# Worked Problems in Binder Design: An Antibody Fv Against UPF0102 Protein E3J79_02255

The target is the bacterial UPF0102 protein E3J79_02255; the sequence shown may be one domain of it.

Target sequence: MITKQKALGNRGEKLVADKLEKQGFTILARNYRKQFGEIDLIASNKDLLIFVEVKLRSSNNIDLAELIVPVKQRRISAAAKAYIAEKNYTNKFCRFDVALIYTAADTPCITYIANAFYVCD

The binder is an antibody Fv, a heavy variable domain (prefix H:) paired with a light one (prefix L:). Residues are numbered sequentially along each chain.

Starting design: VH: QVQLQQPGTELVKPGASVKLSCKASGYTSTSSLMHWVKQRPGQGLEWIGHIHTSNGRTNYNEKFKRMATLTVDKSSSTAYMQLSSLTSEDSAVYYCARDDKPKGQVMMYWGQGTSVTVSS VL: EIQMTQTTSSLSASLGDRVTISCRASQDTFNNLNWYQQKPDGTVKLLIYYVHVLHSGVPSRFSGSGSGTDYSLTISNLEQEDIATYFCQQYPGLRPTFGGGTKLEIK

The predicted pose of the binder on its target:
């Protein structure tokens, strides 16, 4: 059970990363971790620096009101601020995205939610 | 419910500038993206850019970067787009659009649009 | 950037008809595909977001479908108020882009 869930998570992150690269993004980091938060994927292009949370779903229904709870938003935001400081990415528009993965069929379905939440200053 | 108020018309001479306003009300979140969209007569919709209403950061379509400047006045809940060095190709309806909660880059609520006419 | 194509620029149908409007993307949109209605007076409203989620207040006769690069908007039981131009739009990556629009007229 734990091994299956980890394998699905790893596959989901790879699918998201592959699709982002096809759209012209460069993957800068995977599973970026700090004690106070973590980010599944960090990617960029010429205009954007994006921080992606990848969520596995048991249903392909979308409940946008409950995507990321405030505690999780703060943890992702804190990790993003640390990354920006480490890499001096102060010039780019930063974006927080969610990728929903539905895997009940043989082929995973990705729903990509750009700007899923906004960082408070 | 979010409402976006735009003036109806603007008449501008070639080479001049215009500053278009978009006043927001009825929203539940002060943090949002305000988008601006151009439509020439008989044409489709073209994204100009957006501005983050809480921190003022912008992202532009490269096509418009040299002529459009987006700003926000948080105290009046008003977003602005300044268009400079106007030509007849800039005669169009300009819409503002935004969300009320983070639901992705969905232009959920639209202003009625401002018709800009550039004529000598 | 992802190009959106609506090959049918104008469409005529009768009241009560079922109408389907097509939209094709140059790349997978990750189901980040929205539909907008522009009335003849210029008023623009969101109808559907993320392929098939109806925006609040949109009649249930509107539905969306598709995946990958191919998407459709369907209007069942066409009504007079549905005279409008319909635009698809995507934004999973670089910047939002719109289809060219499909103008719907009622005979």
């Amino acid at each position: 059970m734990i091994t299956k869930q980890k394998a699905l998570g790893n596959r989901g992150e790879k699918l998201v990363a592959d699709k982002l690269e096809k759209q012209g993004f460069t993957i800068l980091a995977r599973n970026y971790r700090k004690q106070f938060g973590e980010i599944d994927l960090i990617a960029s292009n010429k205009d954007l620096l994006i921080f992606v949370e990848v969520k596995l779903r048991s249903s392909n229904n979308i409940d946008l009101a409950e995507l990321i709870v405030p505690v999780k938003q703060r943890r992702i935001s804190a990790a993003a601020k640390a990354y920006i400081a480490e890499k001096n990415y102060t010039n780019k528009f930063c974006r927080f995205d969610v990728a929903l993965i539905y895997t009940a069929a043989d082929t995973p379905c990705i729903t990509y939610i750009a700007n899923a939440f906004y960082v408070c200053d | 419910q979010v409402q976006l108020q735009q003036p109806g018309t603007e008449l501008v001479k070639p080479g001049a500038s215009v500053k278009l306003s978009c006043k927001a009300s009825g929203y539940t979140s002060t943090s949002s993206l305000m988008h601006w969209v151009k439509q020439r007569p008989g044409q489709g919709l073209e994204w100009i850019g957006h501005i983050h209403t809480s921190n003022g950061r912008t992202n532009y379509n490269e096509k418009f970067k040299r002529m459009a400047t987006l700003t926000v006045d948080k105290s009046s809940s008003t977003a602005y787009m300044q268009l400079s060095s106007l030509t007849s190709e800039d005669s169009a309806v300009y819409y503002c659009a935004r969300d009320d909660k983070p639901k992705g880059q969905v232009m959920m609520y639209w202003g009625q649009g401002t018709s800009v006419t550039v004529s000598s | 950037e992802i190009q959106m194509t609506q090959t049918t620029s104008s469409l005529s149908a009768s009241l009560g008809d079922r109408v389907t409007i097509s939209c094709r993307a140059s790349q997978d949109t990750f189901n980040n595909l929205n539909w907008y209605q522009q009335k003849p007076d210029g008023t623009v409203k969101l109808l559907i977001y993320y392929v098939h989620v109806l925006h609040s207040g949109v009649p249930s006769r509107f539905s969306g479908s598709g995946s990958g690069t191919d998407y459709s908007l369907t209007i069942s039981n066409l009504e007079q108020e549905d005279i409008a131009t319909y635009f698809c739009q995507q934004y999973p990556g670089l910047r939002p882009t719109f289809g060219g629009g499909t103008k719907l007229e009622i005979k």

## The site and the ground rules

The structures and binding outcomes here all come from computational prediction; none was measured in a laboratory.

In the starting model, the heavy chain covers the target's F93, N115 and Y118. H:L33 packs against all three, H:H50, H:R57 and H:N59 lie on F93, and H:D99 hydrogen-bonds to Y118. H:K103 reaches the target's L64. The light chain covers a neighbouring patch: L:D28 forms a salt bridge with the target's K19, L:F30 packs on K19 and Y112, L:N31 and L:N32 hydrogen-bond to T111 and the backbone of Y112, and L:Y50 rests on I62, L64 and I113. The site thus mixes greasy and aromatic surface with lysines, an arginine (R95) and exposed strand backbone.

Each round compares a changed design with the reference, the best design so far. A substitution is carried forward only if its round is predicted to improve on the reference.

## Round 1: H:V106T

Problem: H:V106 lies in CDR-H3. What happens when this greasy side chain becomes a similarly sized polar one?

Solution: The substitution is predicted to be deleterious, and the reference stays as it was. Neither valine nor threonine holds a steady contact with the target. The one recorded loss is elsewhere, where L:L94 no longer packs on the target's N45. The contacts do not really explain the result.

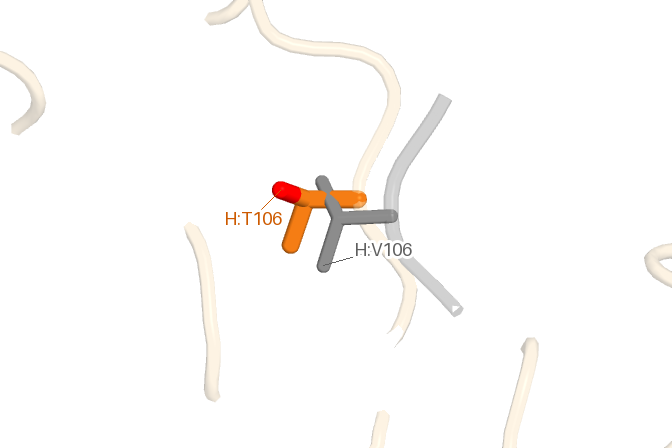
Close-up of H:V106T, with the old side chain in gray and the new one in orange; no target residue (blue) is close enough to be drawn. Here and below, any dashes link polar atoms that lie close in one sampled model; the text counts only contacts that most of the models share.

## Round 2: H:D99I

Problem: H:D99, also in CDR-H3, is acidic. Can a greasy isoleucine take its place?

Solution: No, according to the model: H:D99I is predicted to be strongly deleterious and is not kept. The aspartate hydrogen-bonds to the target's Y118. With isoleucine, the model no longer places the side chain reliably, so its new contacts cannot be read. A likely reason for the drop is that isoleucine's side chain cannot form a hydrogen bond.

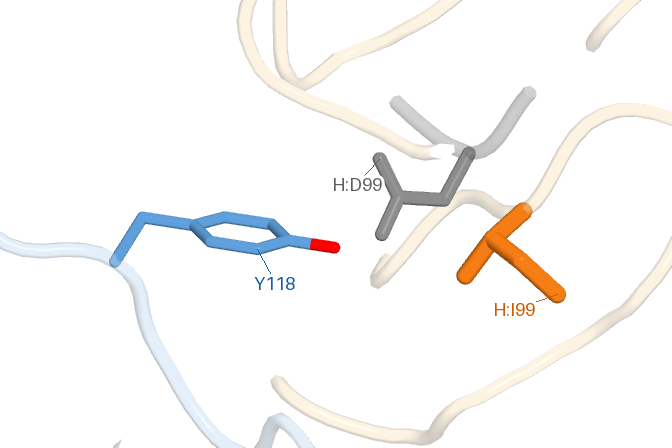
Close-up of H:D99I beside the target's Y118.

## Round 3: H:K103G and L:P92F

Problem: Two substitutions arrive together. In CDR-H3, H:K103 loses its whole side chain; in CDR-L3, L:P92 becomes a large aromatic. What is the net effect?

Solution: The pair is predicted to be neutral, and the reference is unchanged. H:K103 packs on the target's L64, and glycine leaves only glancing contact nearby. L:F92 gains packing on L20, Q23, F25 and Y112, and its backbone hydrogen-bonds to R95. Meanwhile H:R57 loses F93 and L:N31 loses its bond to T111. Gains and losses may offset one another, but the pair cannot show what either substitution does alone.

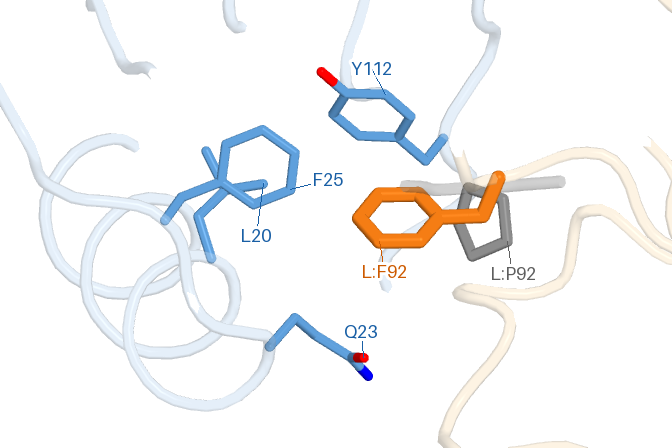
Close-up of L:P92F among the target's L20, Q23, F25 and Y112.

## Round 4: H:G104A and L:F30M

Problem: H:G104 in CDR-H3 gains a methyl group, while L:F30 in CDR-L1 swaps an aromatic ring for a flexible, greasy chain. Does the pair help?

Solution: It is predicted to be beneficial, so both substitutions enter the reference. L:M30 keeps the packing on the target's K19 and Y112 and the backbone pairing with Y112, and adds I110. H:A104 makes only slight contact, as the glycine did. Elsewhere, H:K65 gains a salt bridge with D47, H:Q105 a hydrogen bond to Y118, and L:Q27 one to the backbone of K22, while L:N31 loses its bond to T111. Methionine plausibly suits this greasy patch, but the credit cannot be divided between the two.

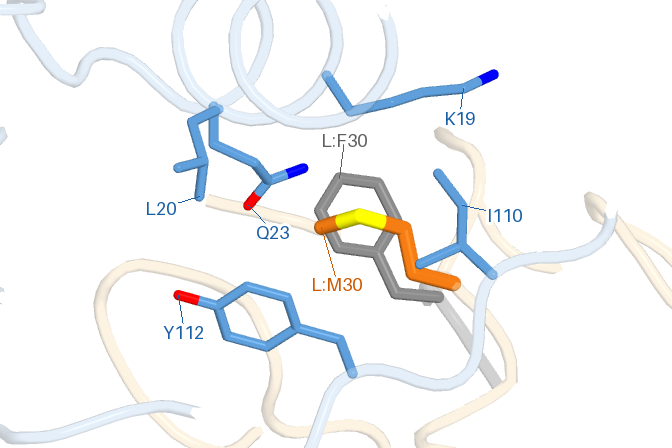
Close-up of L:F30M with the target's K19, L20, Q23, I110 and Y112.

## Round 5: L:G93D

Problem: L:G93 in CDR-L3 has no side chain. What does an acidic one do here?

Solution: L:G93D is predicted to bind more weakly, and the reference stands. The glycine's backbone hydrogen-bonds to the target's R95; the aspartate only grazes N45, L48 and R95. Although R95 is positively charged, no salt bridge appears. The salt bridge from H:K65 to D47 also disappears, as does the packing of H:N59 on F93. The added side chain may simply disturb a backbone contact that glycine allows.

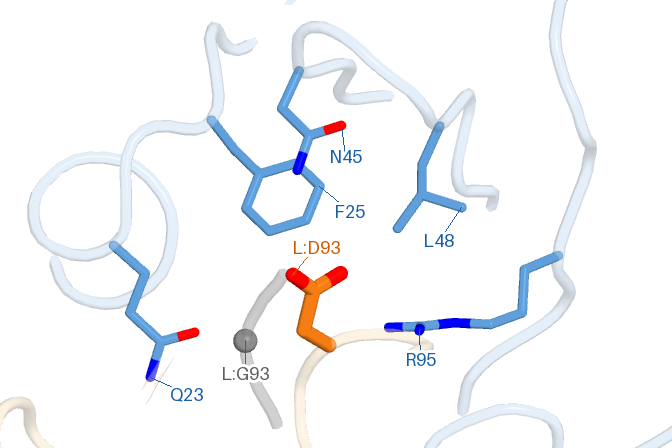
Close-up of L:G93D with the target's Q23, F25, N45, L48 and R95.

## Round 6: H:D99E

Problem: Back in CDR-H3, H:D99 keeps its negative charge but gains length. Does the longer acid matter?

Solution: H:D99E is predicted to be neutral and is not carried forward. In the current reference, the aspartate makes only light contact with the target's Y118, whereas glutamate hydrogen-bonds to it. At the same time H:Q105 gives up its own bond to Y118. One polar contact may therefore be replacing another, with little net change.

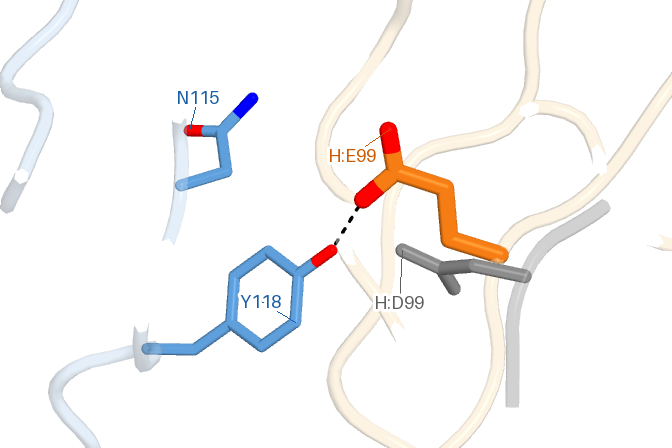
Close-up of H:D99E near the target's N115 and Y118.

## Round 7: L:N32A and L:L94I

Problem: L:N32 in CDR-L1 is cut back to alanine, and L:L94 in CDR-L3 takes a differently branched greasy shape. How well does the interface tolerate both?

Solution: Poorly: the pair is predicted to be strongly harmful, and neither substitution is kept. L:N32 loses its hydrogen bond to the backbone of the target's Y112, and alanine merely brushes A114. L:I94 trades F25 and N45 for L48 and F93. The whole pose shifts, and the salt bridge from H:K65 to D47 is lost. Alanine's inability to replace the asparagine's hydrogen bond is a plausible contributor, though the two effects are not separated.

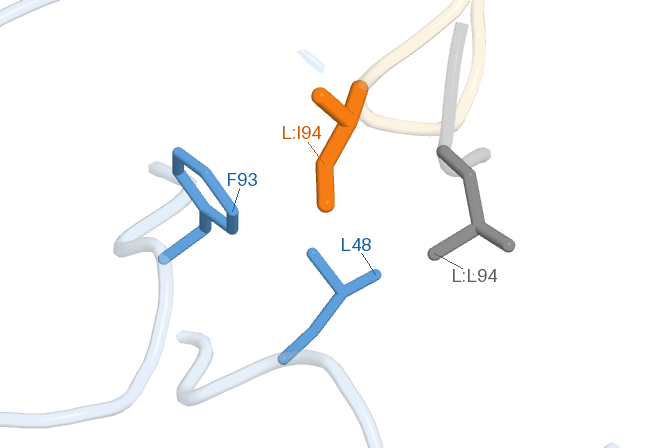
Close-up of L:L94I with the target's L48 and F93, the old binder laid onto the new pose.

## Round 8: L:V53I

Problem: L:V53 sits in CDR-L2. Does one more carbon on this greasy side chain make a difference?

Solution: Hardly any, since L:V53I is predicted to be harmless but no improvement; the valine stays. Isoleucine packs on the target's I62, which valine barely reaches, and H:E62 gains a salt bridge with K46. The extra greasy contact is perhaps too small to register.

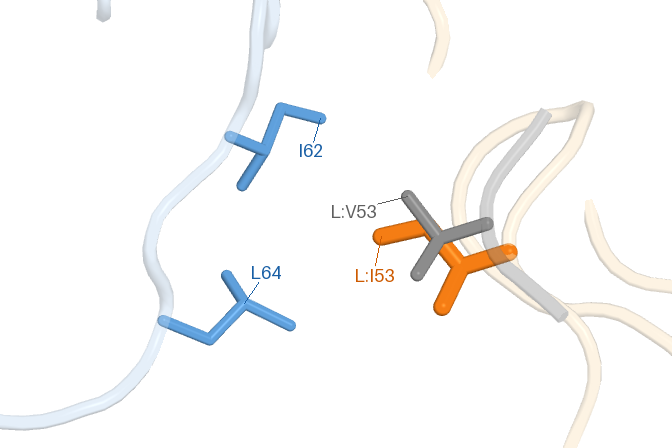
Close-up of L:V53I beside the target's I62 and L64.

## Round 9: H:S32H and H:Q105L

Problem: H:S32 in CDR-H1 becomes a larger histidine, while H:Q105 in CDR-H3 exchanges a polar amide for a greasy side chain. Which way does the balance tip?

Solution: Neither way; the combination is predicted to be neutral, and the reference remains. H:H32 touches the target's Y118 as lightly as the serine did. H:Q105 gives up its packing on N115 and Y118 and its hydrogen bond to Y118, while leucine makes only slight contact with L64. The contacts alone would suggest a loss, so they do not fully explain this result.

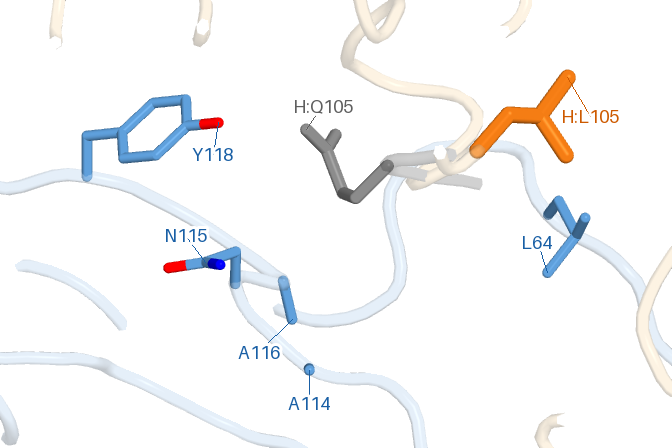
Close-up of H:Q105L with the target's L64, A114, N115, A116 and Y118.

## Round 10: L:Y50F and L:Y91R

Problem: L:Y50 in CDR-L2 loses its hydroxyl but keeps its ring; L:Y91 in CDR-L3 becomes a positively charged arginine. What follows?

Solution: Together they are predicted to be deleterious, and both tyrosines remain in the reference. L:F50 retains the packing on the target's I62, T111 and I113 and adds L64. L:Y91 loses its packing on A114 and its hydrogen bond to N115, and the new arginine lies close to R95. Repulsion between like charges is a reasonable suspect, though the pair was not tested apart.

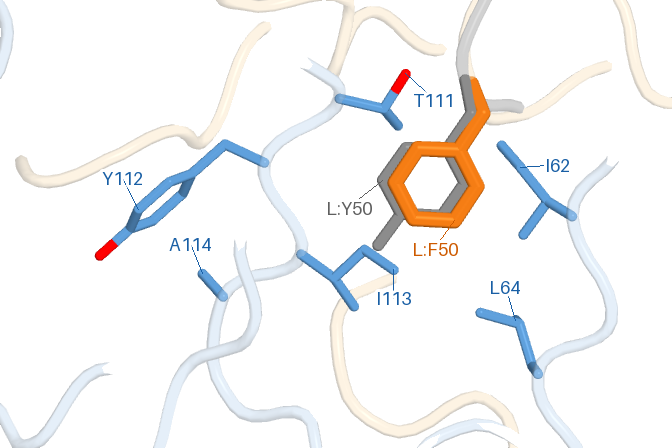
Close-up of L:Y50F with the target's I62, L64, T111, Y112, I113 and A114.

## Round 11: H:S32E and L:G93D

Problem: L:G93D returns, now with H:S32E in CDR-H1. Does the company of a second acid change the picture?

Solution: The pair scores below the reference, so neither substitution is adopted. H:E32 packs on the target's Y118, but H:L33 loses its own packing there. At L:93 the backbone hydrogen bond to R95 again disappears, leaving only slight contact. This agrees with the earlier result for L:G93D alone, but the share due to H:S32E remains unknown.

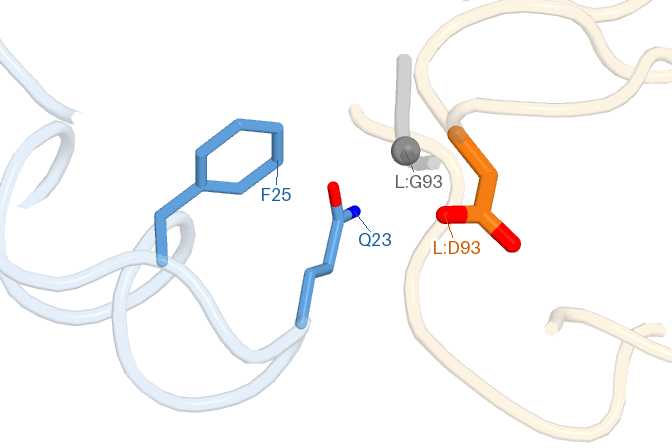
Close-up of L:G93D near the target's Q23 and F25.

## Round 12: H:T58L and L:Q27I

Problem: Two polar residues turn greasy: H:T58 in CDR-H2 and L:Q27 in CDR-L1. Is polarity needed at either?

Solution: The combination is predicted to be neutral, and the reference is left alone. H:L58 skims the target's F93 just as threonine did. L:Q27 loses its hydrogen bond to the backbone of K22, while isoleucine packs on Q23. L:D28 gains a backbone hydrogen bond to Q23, but H:K65 loses its salt bridge with D47. New packing may be compensating for lost polar contacts.

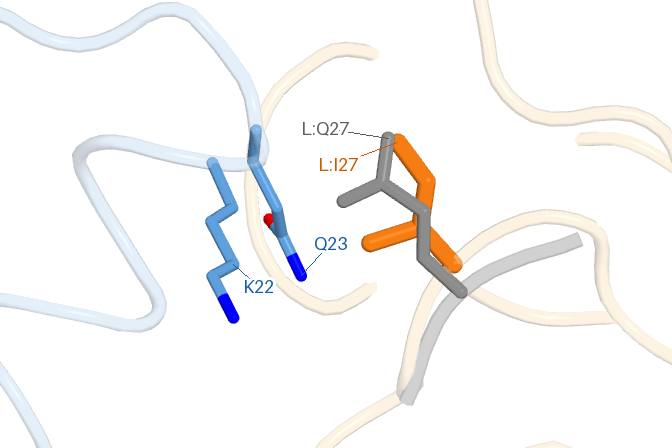
Close-up of L:Q27I beside the target's K22 and Q23.

## Round 13: H:H52L

Problem: H:H52 lies in CDR-H2. What if its polar ring gives way to a greasy leucine?

Solution: H:H52L is predicted to be beneficial and joins the reference. Both side chains pack on the target's Y118, so the contact persists while its character changes. Leucine probably suits the aromatic surface better, being fully nonpolar. L:D28 also gains a backbone hydrogen bond to Q23. As the only substitution in its round, this one can be credited with the predicted gain.

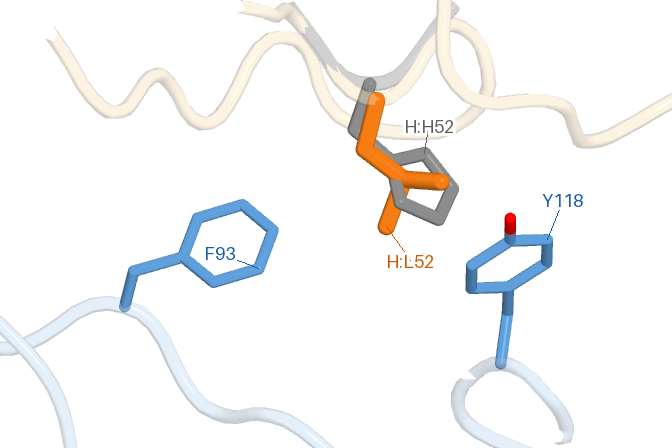
Close-up of H:H52L with the target's F93 and Y118.

## Round 14: L:G93D

Problem: With leucine now at H:52, is aspartate at L:G93 any better accepted?

Solution: It is again predicted to be harmful, and glycine is retained. In this reference the glycine's backbone hydrogen-bonds to both Q23 and R95 of the target; aspartate keeps only faint contact with them. L:L94 shifts from F25 and N45 to L48, and H:K65 loses its salt bridge with D47. The inference from before still fits: a side chain here seems to disturb useful backbone contacts.

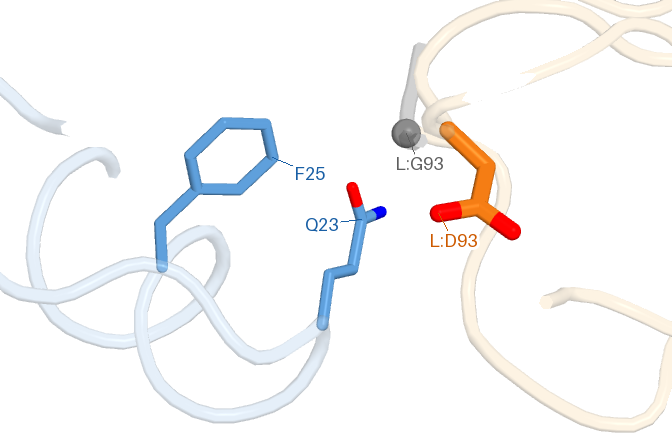
Close-up of L:G93D with the target's Q23 and F25.

## Round 15: L:Y49S and L:P92W

Problem: L:Y49, a framework residue, shrinks to serine, while L:P92 in CDR-L3 becomes the largest aromatic of all. Do they add up to a gain?

Solution: They are predicted to be neutral overall, so the reference keeps its tyrosine and proline. L:S49 touches the target's L64 as slightly as the tyrosine did. L:W92 keeps Y112 and the backbone hydrogen bond to R95, and adds packing on Q23 and F25. However, the pose shifts, and H:L33 loses N115, H:R57 loses F93 and H:K65 loses D47. The added aromatic surface may be paid for by these losses.

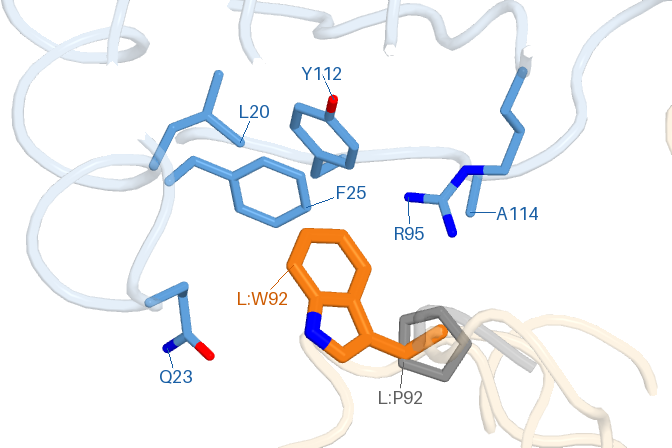
Close-up of L:P92W with the target's L20, Q23, F25, R95, Y112 and A114, the old binder laid onto the new pose.

## Round 16: H:D99E

Problem: Does the longer acid at H:D99 fare differently in the updated reference?

Solution: The prediction is once more neutral, and aspartate stays. Here both acids hydrogen-bond to the target's Y118. With charge and contact preserved, a similar result is unsurprising.

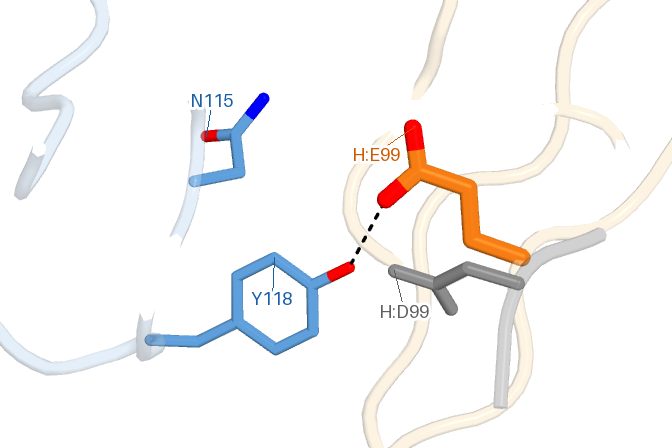
Close-up of H:D99E near the target's N115 and Y118.

## Round 17: H:Q105L and H:V106T

Problem: Two substitutions seen before, in other settings, now meet as neighbours in CDR-H3. What does the model make of them together?

Solution: The pair is predicted to bind more tightly, and both substitutions enter the reference. H:Q105 gives up packing on the target's I113, N115 and A116 and a hydrogen bond to the backbone of A116; leucine packs on L64 instead. H:T106, like valine, has no steady contact. H:L33 and H:L52 gain packing on F93, and L:Y49 on L64, while L:L94 loses N45. A greasy leucine plausibly suits L64, but the pair cannot show whether one substitution or the combination matters.

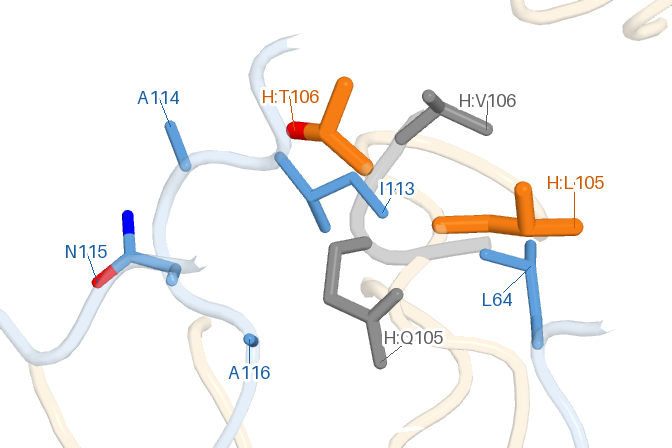
Close-up of H:Q105L and H:V106T with the target's L64, I113, A114, N115 and A116.

## The final design

The overall best is the design from the round just described. It differs from the start by H:H52L, H:G104A, H:Q105L, H:V106T and L:F30M, and is predicted to be far better than the starting design.

Final design: VH: QVQLQQPGTELVKPGASVKLSCKASGYTSTSSLMHWVKQRPGQGLEWIGHILTSNGRTNYNEKFKRMATLTVDKSSSTAYMQLSSLTSEDSAVYYCARDDKPKALTMMYWGQGTSVTVSS VL: EIQMTQTTSSLSASLGDRVTISCRASQDTMNNLNWYQQKPDGTVKLLIYYVHVLHSGVPSRFSGSGSGTDYSLTISNLEQEDIATYFCQQYPGLRPTFGGGTKLEIK

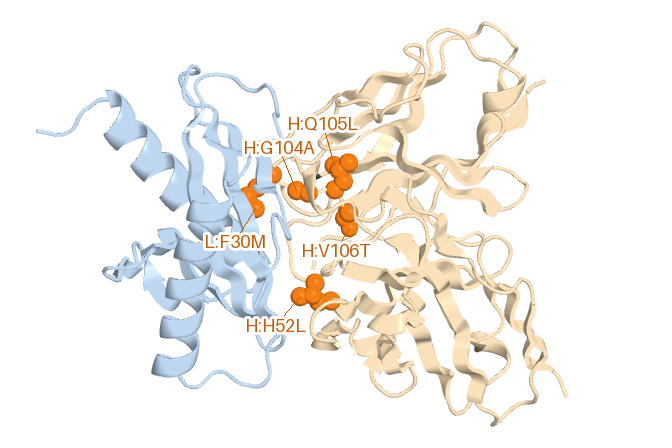
The whole final complex, with the target in pale blue, the binder in pale orange and the side chains that differ from the start as orange spheres.

## What this target wants from a binder

The predictions favor a greasy heavy-chain surface over the target's F93 and Y118. H:L33 and H:L52 supply it in the final model, and leucine at H:52 has the clearest support because it was tested alone. Next to them, H:99 calls for an acid: aspartate and glutamate score alike, while isoleucine is predicted to be far worse.

Toward L64, leucine at H:105 looks useful, with a caveat: it is neutral alongside H:S32H and beneficial alongside H:V106T. Threonine at H:106 is predicted to be harmful alone in the starting design, so its value appears to depend on its surroundings.

On the light chain, methionine at L:30 fits the patch formed by K19, I110 and Y112, though it arrived with H:G104A. L:93 should remain glycine, since aspartate is predicted to be harmful each time it appears, twice on its own. The polar side chain of L:N32 and the tyrosines L:Y50 and L:Y91 also seem worth keeping, but the evidence comes from paired substitutions. Positive charge near R95 deserves caution for the same reason.

Finally, more contact is not automatically better. Larger side chains at L:53 and L:92 gain packing without a predicted improvement, although those at L:92 were tested only with partners. The predictions favor side chains that match their surroundings and leave the rest of the interface in place.